The surface covered by this nanobody, on a DUF4402 domain-containing protein from Cytophagales, was made of several strands, their neighbouring loops and a short piece of helix. It mixed aliphatic and aromatic side chains with hydroxyl, amide and charged groups. All structures and outcomes described here were computed, and none was measured in an assay.

Target sequence: MRRVLLILLIGCFWSTVSLAQKNGRIATLNVKATATVTDNLQMLTIRNVDLVNPPVQNDAIVVSPITSEHAGMFKIVGNPGSRIRITYLQSEVLREIYEGHGEVEAKYVLSAGFEDLQFQSVLLDVGEGIFRIGPDGFLYVWLGANLDLSKSSPGLYLSEFILELEYI

Starting nanobody: QLQLVESGGGLVQAGGSLRLSCTASGSTYEMGWFRQGPGKEREFVAYINWLDGKKYYADSVKGRFTISRDNAKNTLYLQMNSLKSEDTAVYYCAALVVTSSGFYAVWGKGTRVTVSS

A model of the two together, with the target as the first chain:
């Protein structure tokens, strides 16, 4: 009786750890901004997109740039009232960086707005958008992502997400 | 390809009401309404979150506009009450789409709303 109880307790803990380990996929998305600058144009990272805490459904993570608290956020600083073109890479394959052979397909969408009001931001078209820098010299950009985890393994995945900014 | 078709725009007097509809040809994630007035940038009007159904409104329309969704009809609505001349715009439906090939925004062609005084 005591050995059977011990085996059940260890089995339950081990099964729980195995499920958590199977679902313990972690992705950190680091954004590098590249600007083709003719005037003072800068991009500041306020917050990286969080791809760890969002719920996993159907082997996928979806982070909306408009409504998700997990969206990345960037602040563009430039000439007030000037128009800029934002160009971005829409997708990439992330590889586990240590010993895993898993792959995660990541797809990206942006939104932008004059104020730090994410839900009032406007979605960019596929791969690019044209926006005006606000009267205070700022434009806010939010980064959403969709991750396909169907071919992933447990581990750490890193990304270099690149934005291109240019005055027009 | 997902398509969004808006309807319900028209000419209405100030203080009047209109109901806009947007029918999606397939499954979407988030849906929302935007508008573009004469000589203005496109601006946010309202959103519905796809997971919890939480609704978001621009300050300029709160208390006058109501967003809703009919999942059985794949249709998004915007009930616009107490219309003002500043509500004159082309209204666009937008959706966030997730497919095996993409994660992107889709826009409708828009429906014109004119509010006369």
């Amino acid at each position: 009786m005591r050995r059977v109880l011990l085996i059940l307790l260890i089995g339950c803990f081990w099964s729980t750890v195995s499920l958590a380990q199977k679902n313990g996929r972690i992705a950190t998305l680091n954004v590098k901004a590249t600007a083709t600058v003719t005037d003072n144009l800068q991009m500041l990272t306020i917050r990286n997109v969080d791809l760890v805490n969002p719920p996993v459904q159907n082997d996928a993570i979806v982070v909306s740039p408009i409504t998700s608290e997990h969206a990345g956020m960037f602040k563009i600083v430039g000439n007030p009232g000037s128009r800029i073109r934002i160009t971005y890479l829409q997708s990439e394959v992330l590889r586990e960086i240590y010993e895993g052979h898993g792959e995660v397909e990541a797809k990206y969408v942006l939104s932008a707005g004059f104020e730090d009001l994410q839900f009032q931001s406007v979605l960019l078209d596929v791969g690019e958008g044209i926006f005006r820098i606000g009267p205070d010299g700022f434009l806010y950009v939010w980064l959403g992502a969709n991750l396909d985890l169907s071919k992933s393994s447990p581990g750490l995945y890193l990304s270099e997400f690149i934005l291109e900014l240019e005055y027009i | 390809q997902l398509q969004l078709v808006e309807s319900g725009g028209g000419l209405v007097q100030a203080g009047g009401s209109l109901r806009l509809s947007c029918t999606a040809s397939g499954s979407t994630y988030e849906m929302g309404w935007f508008r573009q007035g004469p000589g203005k940038e496109r601006e946010f009007v309202a959103y519905i979150n796809w997971l919890d159904g939480k609704k978001y409104y621009a300050d300029s329309v709160k208390g006058r506009f109501t967003i809703s969704r009919d999942n059985a009809k794949n249709t998004l609505y915007l009930q616009m009450n107490s219309l003002k001349s500043e509500d004159t715009a082309v209204y666009y439906c937008a959706a966030l789409v997730v497919t095996s090939s993409g994660f992107y925004a889709v826009w409708g062609k828009g429906t014109r709303v004119t509010v006369s005084s």

Residues are numbered sequentially along each chain, not by an antibody convention. Each mutant was made from the best design so far, called the parent, and compared with it.

The model suggested that N49S left affinity for the target lower than before. The binder's Asn49 had formed a hydrogen bond with Thr67 in a target loop, and the mutant could not be placed with confidence. Serine was perhaps too short to reach the same partner.

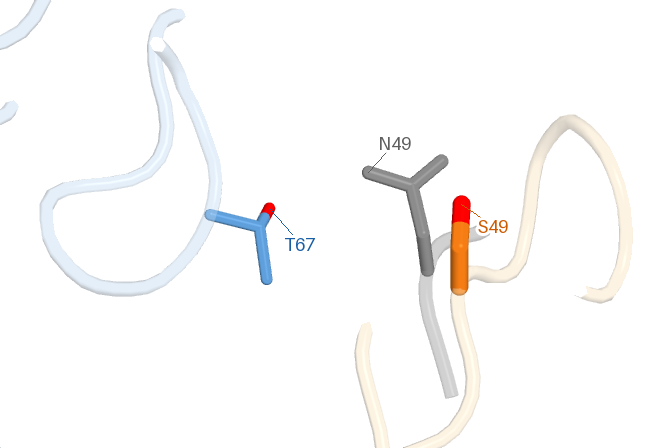
N49S beside target Thr67, with the mutant laid onto the parent's pose, the old side chain in gray, the new one in orange and the target in blue. These views use one predicted model apiece and draw its polar contacts as dashes; the text goes by what most predictions agree on, which may be fewer bonds.

Binding after S101N was tentatively predicted to be reduced. The binder's Ser101 had only grazed Lys107 on a target strand, yet with asparagine no reliable complex emerged. So light a contact did not explain the loss.

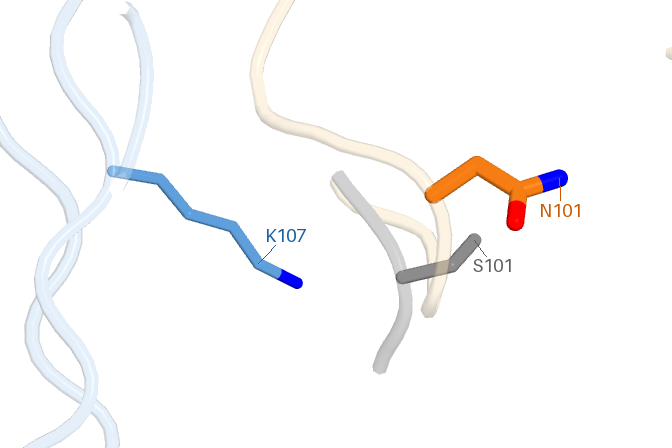
S101N beside target Lys107.

Binding was next computed for S101A, which hurt it severely. Alanine removed the hydroxyl from the residue next to target Lys107, and the binder's placement again became uncertain. Since a larger and a smaller side chain had both failed, bulk alone was an unlikely cause; serine may have helped to shape the binder's third hypervariable loop, CDR3.

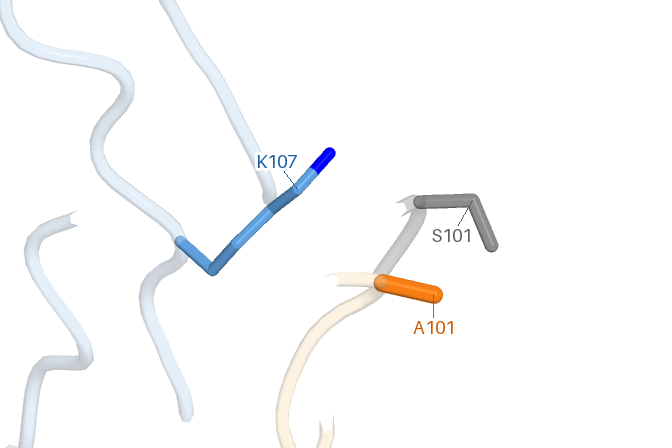
S101A beside target Lys107.

The predicted affinity conferred by L96I trailed that of the parent by a wide margin. Leu96, at the start of CDR3, had rested against target Ser64 and Val109, whereas the mutant had no well-defined binding mode. Isoleucine is equally large but branches nearer the backbone, which suggested that shape mattered here.

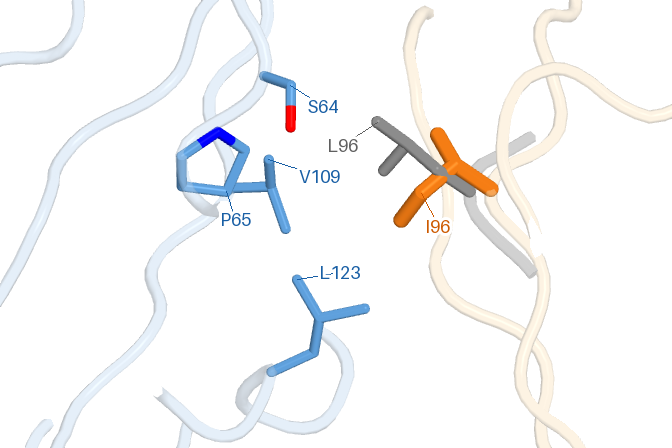
L96I laid onto the parent's pose, with target Ser64, Pro65, Val109 and Leu123.

The modelled effect of G102E on affinity was beneficial. Gly102 in CDR3 had brushed target Lys107, and glutamate lightly touched both Lys107 and Asn146. Elsewhere, binder Ser101 gained a backbone hydrogen bond to Lys107, while binder Phe103 and Glu41 gained packing against target Gly144 and Arg132, respectively. Target Thr67 lost its hydrogen bond with binder Asn49 and its packing with Tyr56, and binder Trp50 parted from target Val62. A negative charge near the lysine, or a less flexible loop, may have outweighed these losses. This mutant became the parent.

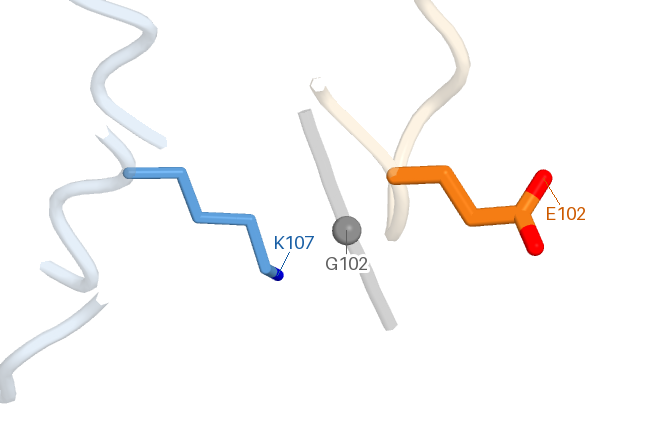
G102E beside target Lys107.

Judged against this new parent, the predicted effect of N49S was about neutral. The binder's Asn49 now only skimmed target Thr67, and serine made no lasting contact. With the hydrogen bond already gone, shortening the side chain presumably had little left to cost. Asparagine was retained.

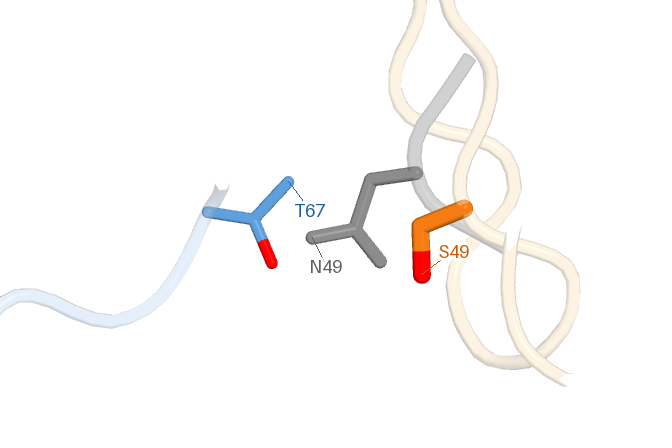
N49S beside target Thr67.

The model suggested that L96W left affinity far lower than before. The fit of binder Leu96 against target Ser64 and Val109 gave way to an uncertain arrangement of the two chains. The broad, rigid indole probably could not occupy a space suited to leucine.

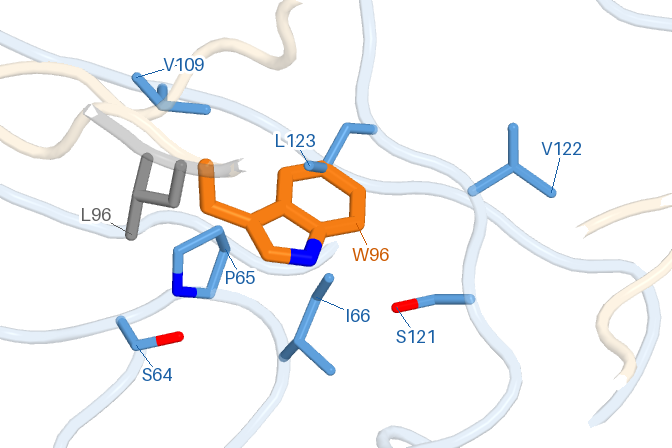
L96W laid onto the parent's pose, with target Ser64, Pro65, Ile66, Val109 and Ser121 to Leu123.

After the paired substitutions L96F and E102D, predicted binding was greatly reduced. In the parent, Leu96 lay against target Ser64 and Val109, and Glu102 grazed target Lys107 and Asn146; neither replacement could be located reliably. The earlier results at position 96 cast suspicion on the aromatic ring, although this mutant did not separate the two changes.

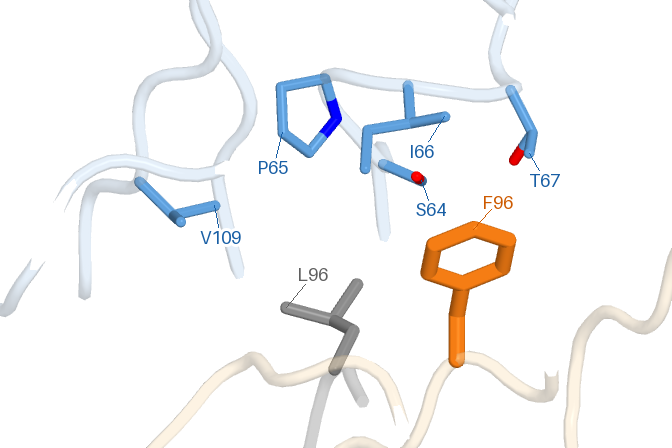
L96F with target Ser64, Pro65, Ile66, Thr67 and Val109.

Binding was computed for W50G, which helped it. Neither the parent's tryptophan nor the glycine held a steady contact with the target, but the adjacent binder residue, Asn49, gained packing against target Thr67. Removing a bulky, unengaged ring may have let this stretch settle closer to the target loop. The substitution was carried forward with G102E.

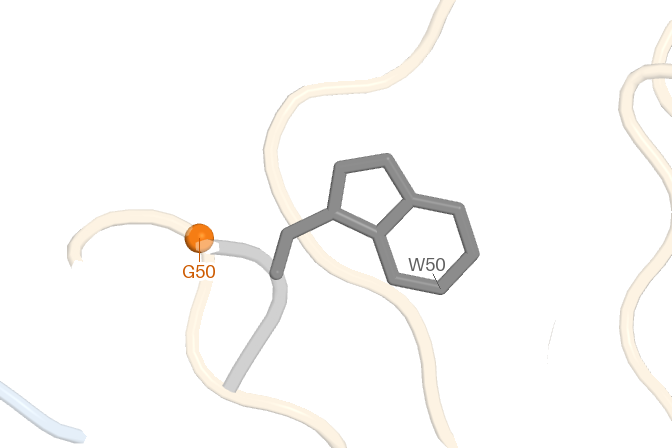
W50G, with no target residue close enough to be drawn.

The expected affinity conferred by E30D with S101D fell far behind that of the parent. Binder Asp30 kept the hydrogen bonds that glutamate had made to target Ser64 and Thr67. Binder Asp101 formed a backbone hydrogen bond to target Lys107, which serine only brushed in this parent. The contacts therefore did not account for the loss, and neither substitution could be blamed alone.

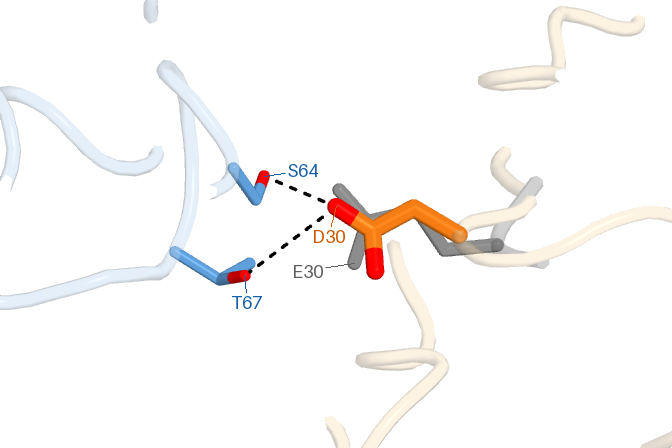
E30D with target Ser64 and Thr67.

The computed effect of F103S on affinity was strongly detrimental. Phe103 in CDR3 had lain across two target strands, covering Lys107, Tyr108 and Val109 on one and Gly144, Ala145 and Asn146 on the other, with a backbone hydrogen bond to target Gln90. Serine kept only the packing against Lys107 and Asn146. A small polar group apparently could not replace the ring's broad nonpolar face.

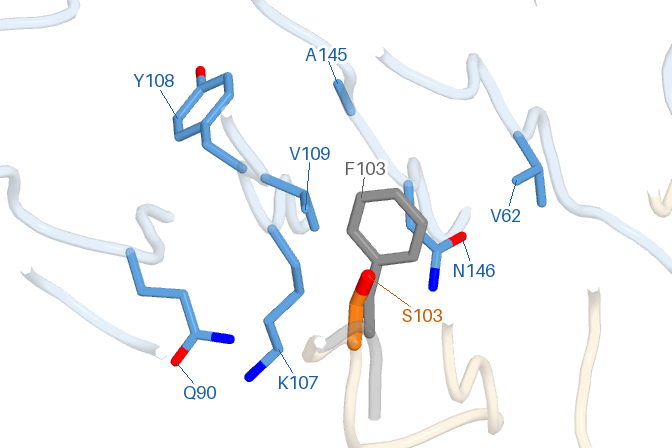
F103S with target Val62, Gln90, Lys107, Tyr108, Val109, Ala145 and Asn146.

Relative to the parent, the joint effect of S101Q and F103W was a reduction in predicted binding. Binder Gln101 made a backbone hydrogen bond to target Lys107 in place of serine's light touch. Binder Trp103 kept most of the phenylalanine's packing and reached target Val62, but lost Gly144 and the bond to Gln90. The larger ring may have sat less well, though glutamine could also have been responsible.

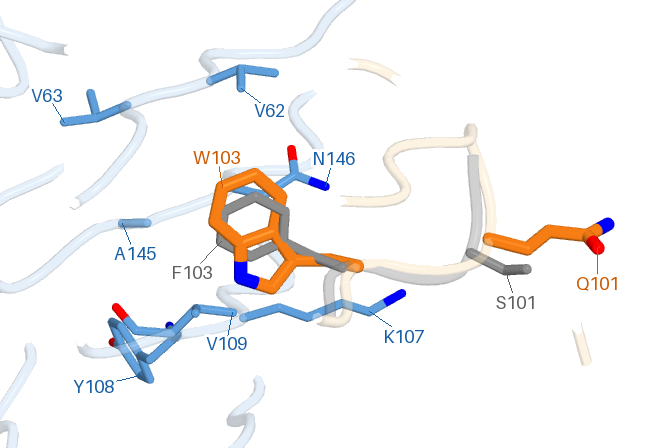
F103W and S101Q with target Val62, Val63, Lys107 to Val109, Ala145 and Asn146.

The model suggested that Y47L with E102D left affinity higher than before. Leu47 in the binder lay against target Ile66 and Thr67, as tyrosine had, while binder Asp102 grazed target Asn146 as well as Lys107. Binder Glu30 gained packing against Ile66 and Thr67, and binder Phe34 against target Ser121, although binder Trp107 lost its packing with target Leu123. The smaller leucine may have allowed a closer fit while aspartate preserved the charge near the lysine, but the credit could not be divided. Both substitutions entered the parent. Their success also made L96F the likelier culprit in its earlier pairing with E102D.

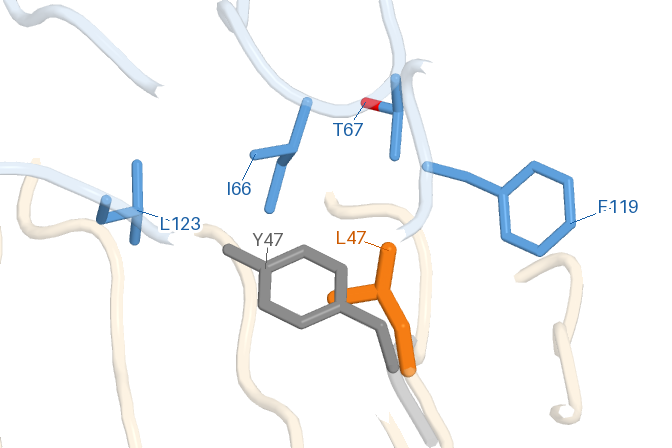
Y47L with target Ile66, Thr67, Phe119 and Leu123.

Binding after E30D with Y104P was predicted to be sharply reduced. The parent's Glu30 had bonded to target Ser64 and Thr67, and its Tyr104 had leaned on target Val126; the mutant yielded no dependable complex. Proline could have distorted CDR3 as well as removing a ring. E30D had now appeared in two large losses, but never alone.

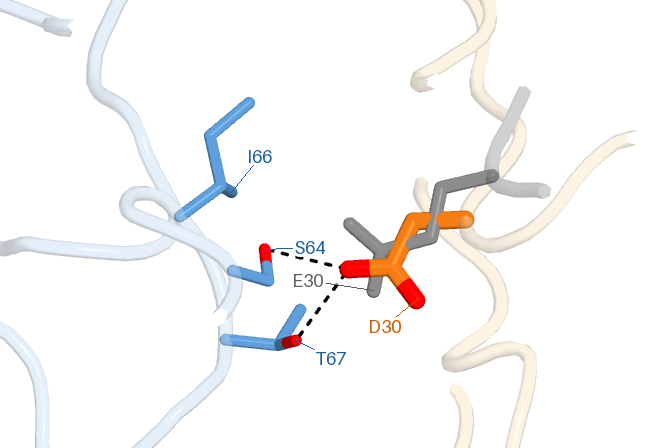
E30D with target Ser64, Ile66 and Thr67.

When binding was modelled for V98L, the substitution hurt it. Val98 in CDR3 had touched target Val62, and leucine reached target Asn146 too. Binder Asn49 and Tyr56 regained their original contacts with target Thr67, as did Phe103 with Val62. However, binder Glu30, Phe34 and Glu41 lost packing against target Ile66, Ser121 and Phe114, respectively. The longer side chain may have shifted the binder into a poorer overall fit.

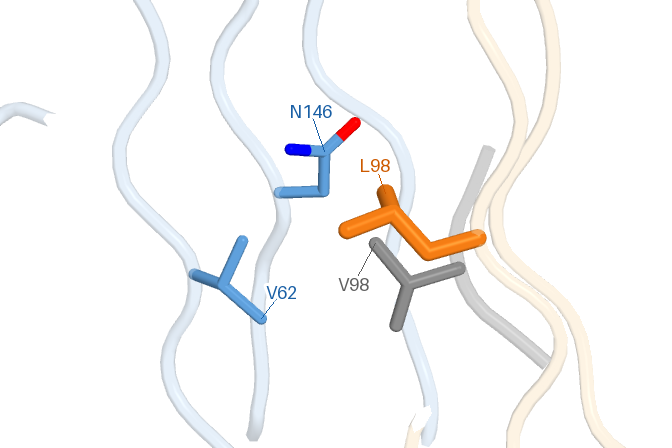
V98L with target Val62 and Asn146.

The predicted affinity conferred by A105Y lay far below that of the parent. Ala105 in CDR3 had rested on target Leu123 alone, whereas tyrosine also met Pro65, Ile66 and Val109 and formed a hydrogen bond to Ser64. Binder Asn49 and Tyr56 again recovered their original contacts with target Thr67, but binder Glu30 lost packing against Ile66 and Thr67, and Phe34 against target Ser121. Despite its added contacts, the ring probably crowded a region already served by the binder's Glu30 and Leu96.

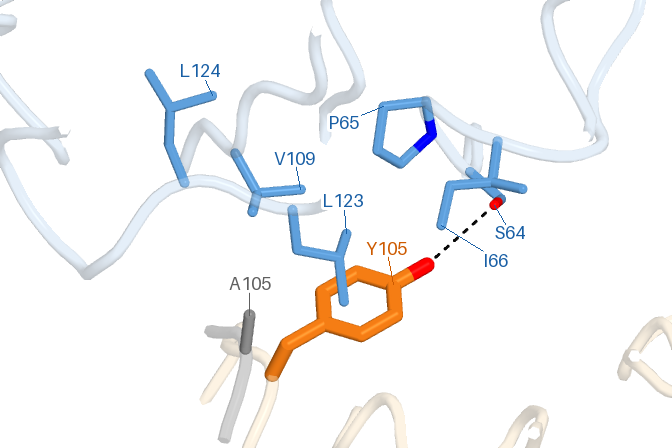
A105Y with target Ser64, Pro65, Ile66, Val109, Leu123 and Leu124.

The expected effect of E30L on affinity was severely detrimental. Binder Glu30 had combined hydrogen bonds to target Ser64 and Thr67 with packing against Ile66 and Thr67, and the leucine mutant could not be positioned reliably. A hydrocarbon side chain cannot accept hydrogen bonds from those hydroxyls, which was the likely cause.

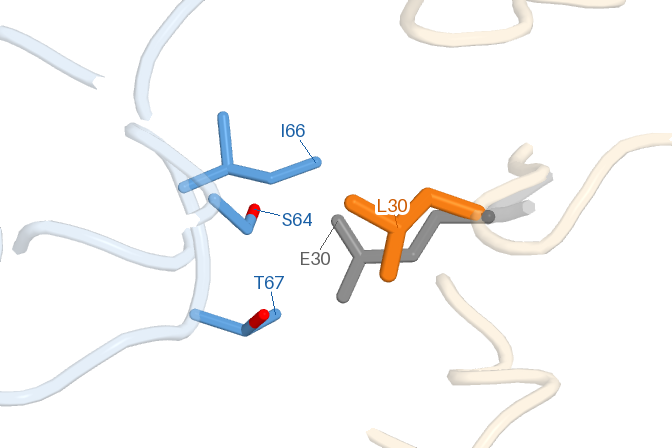
E30L laid onto the parent's pose, with target Ser64, Ile66 and Thr67.

The best design overall differed from the starting nanobody by Y47L, W50G and G102D, the last reached by way of glutamate. It was predicted to bind far better than the start, and its interface was modelled with confidence.

Final sequence: QLQLVESGGGLVQAGGSLRLSCTASGSTYEMGWFRQGPGKEREFVALINGLDGKKYYADSVKGRFTISRDNAKNTLYLQMNSLKSEDTAVYYCAALVVTSSDFYAVWGKGTRVTVSS

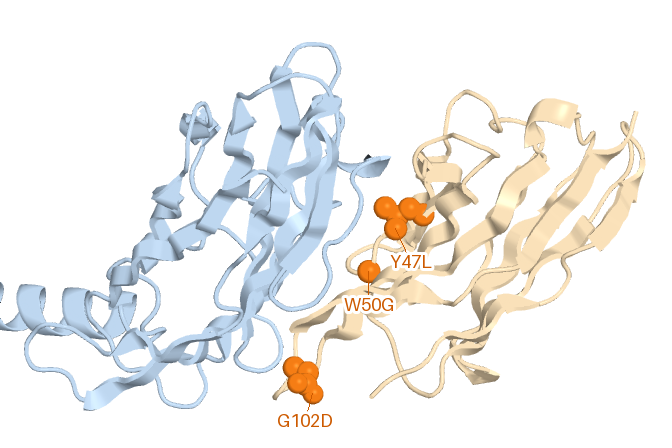
The whole final complex, with the target in pale blue, the binder in pale orange and the side chains that differ from the start as orange spheres.

Taken together, the predictions favored a binder with three main supports: glutamate at 30 for the hydroxyls of target Ser64 and Thr67, leucine at 96 against target Ser64 and Val109, and phenylalanine at 103 across the target strands bearing Tyr108 and Ala145. Binder Phe34, Phe44, Tyr56 and Trp107 lay along the target from Phe119 to Leu123, and binder Glu41 formed a salt bridge with target Arg132, although these positions were never varied.

Around those supports, the predictions favored compact binder residues, namely glycine at 50, valine at 98, serine at 101 and alanine at 105, and an acidic residue at 102 near target Lys107. Leucine at 47 was favored in company with aspartate at 102. They argued against reshaping Leu96, removing the ring at 103 or the carboxylate at 30, replacing Ser101, and enlarging positions 98 or 105, even where the larger side chain touched more of the target.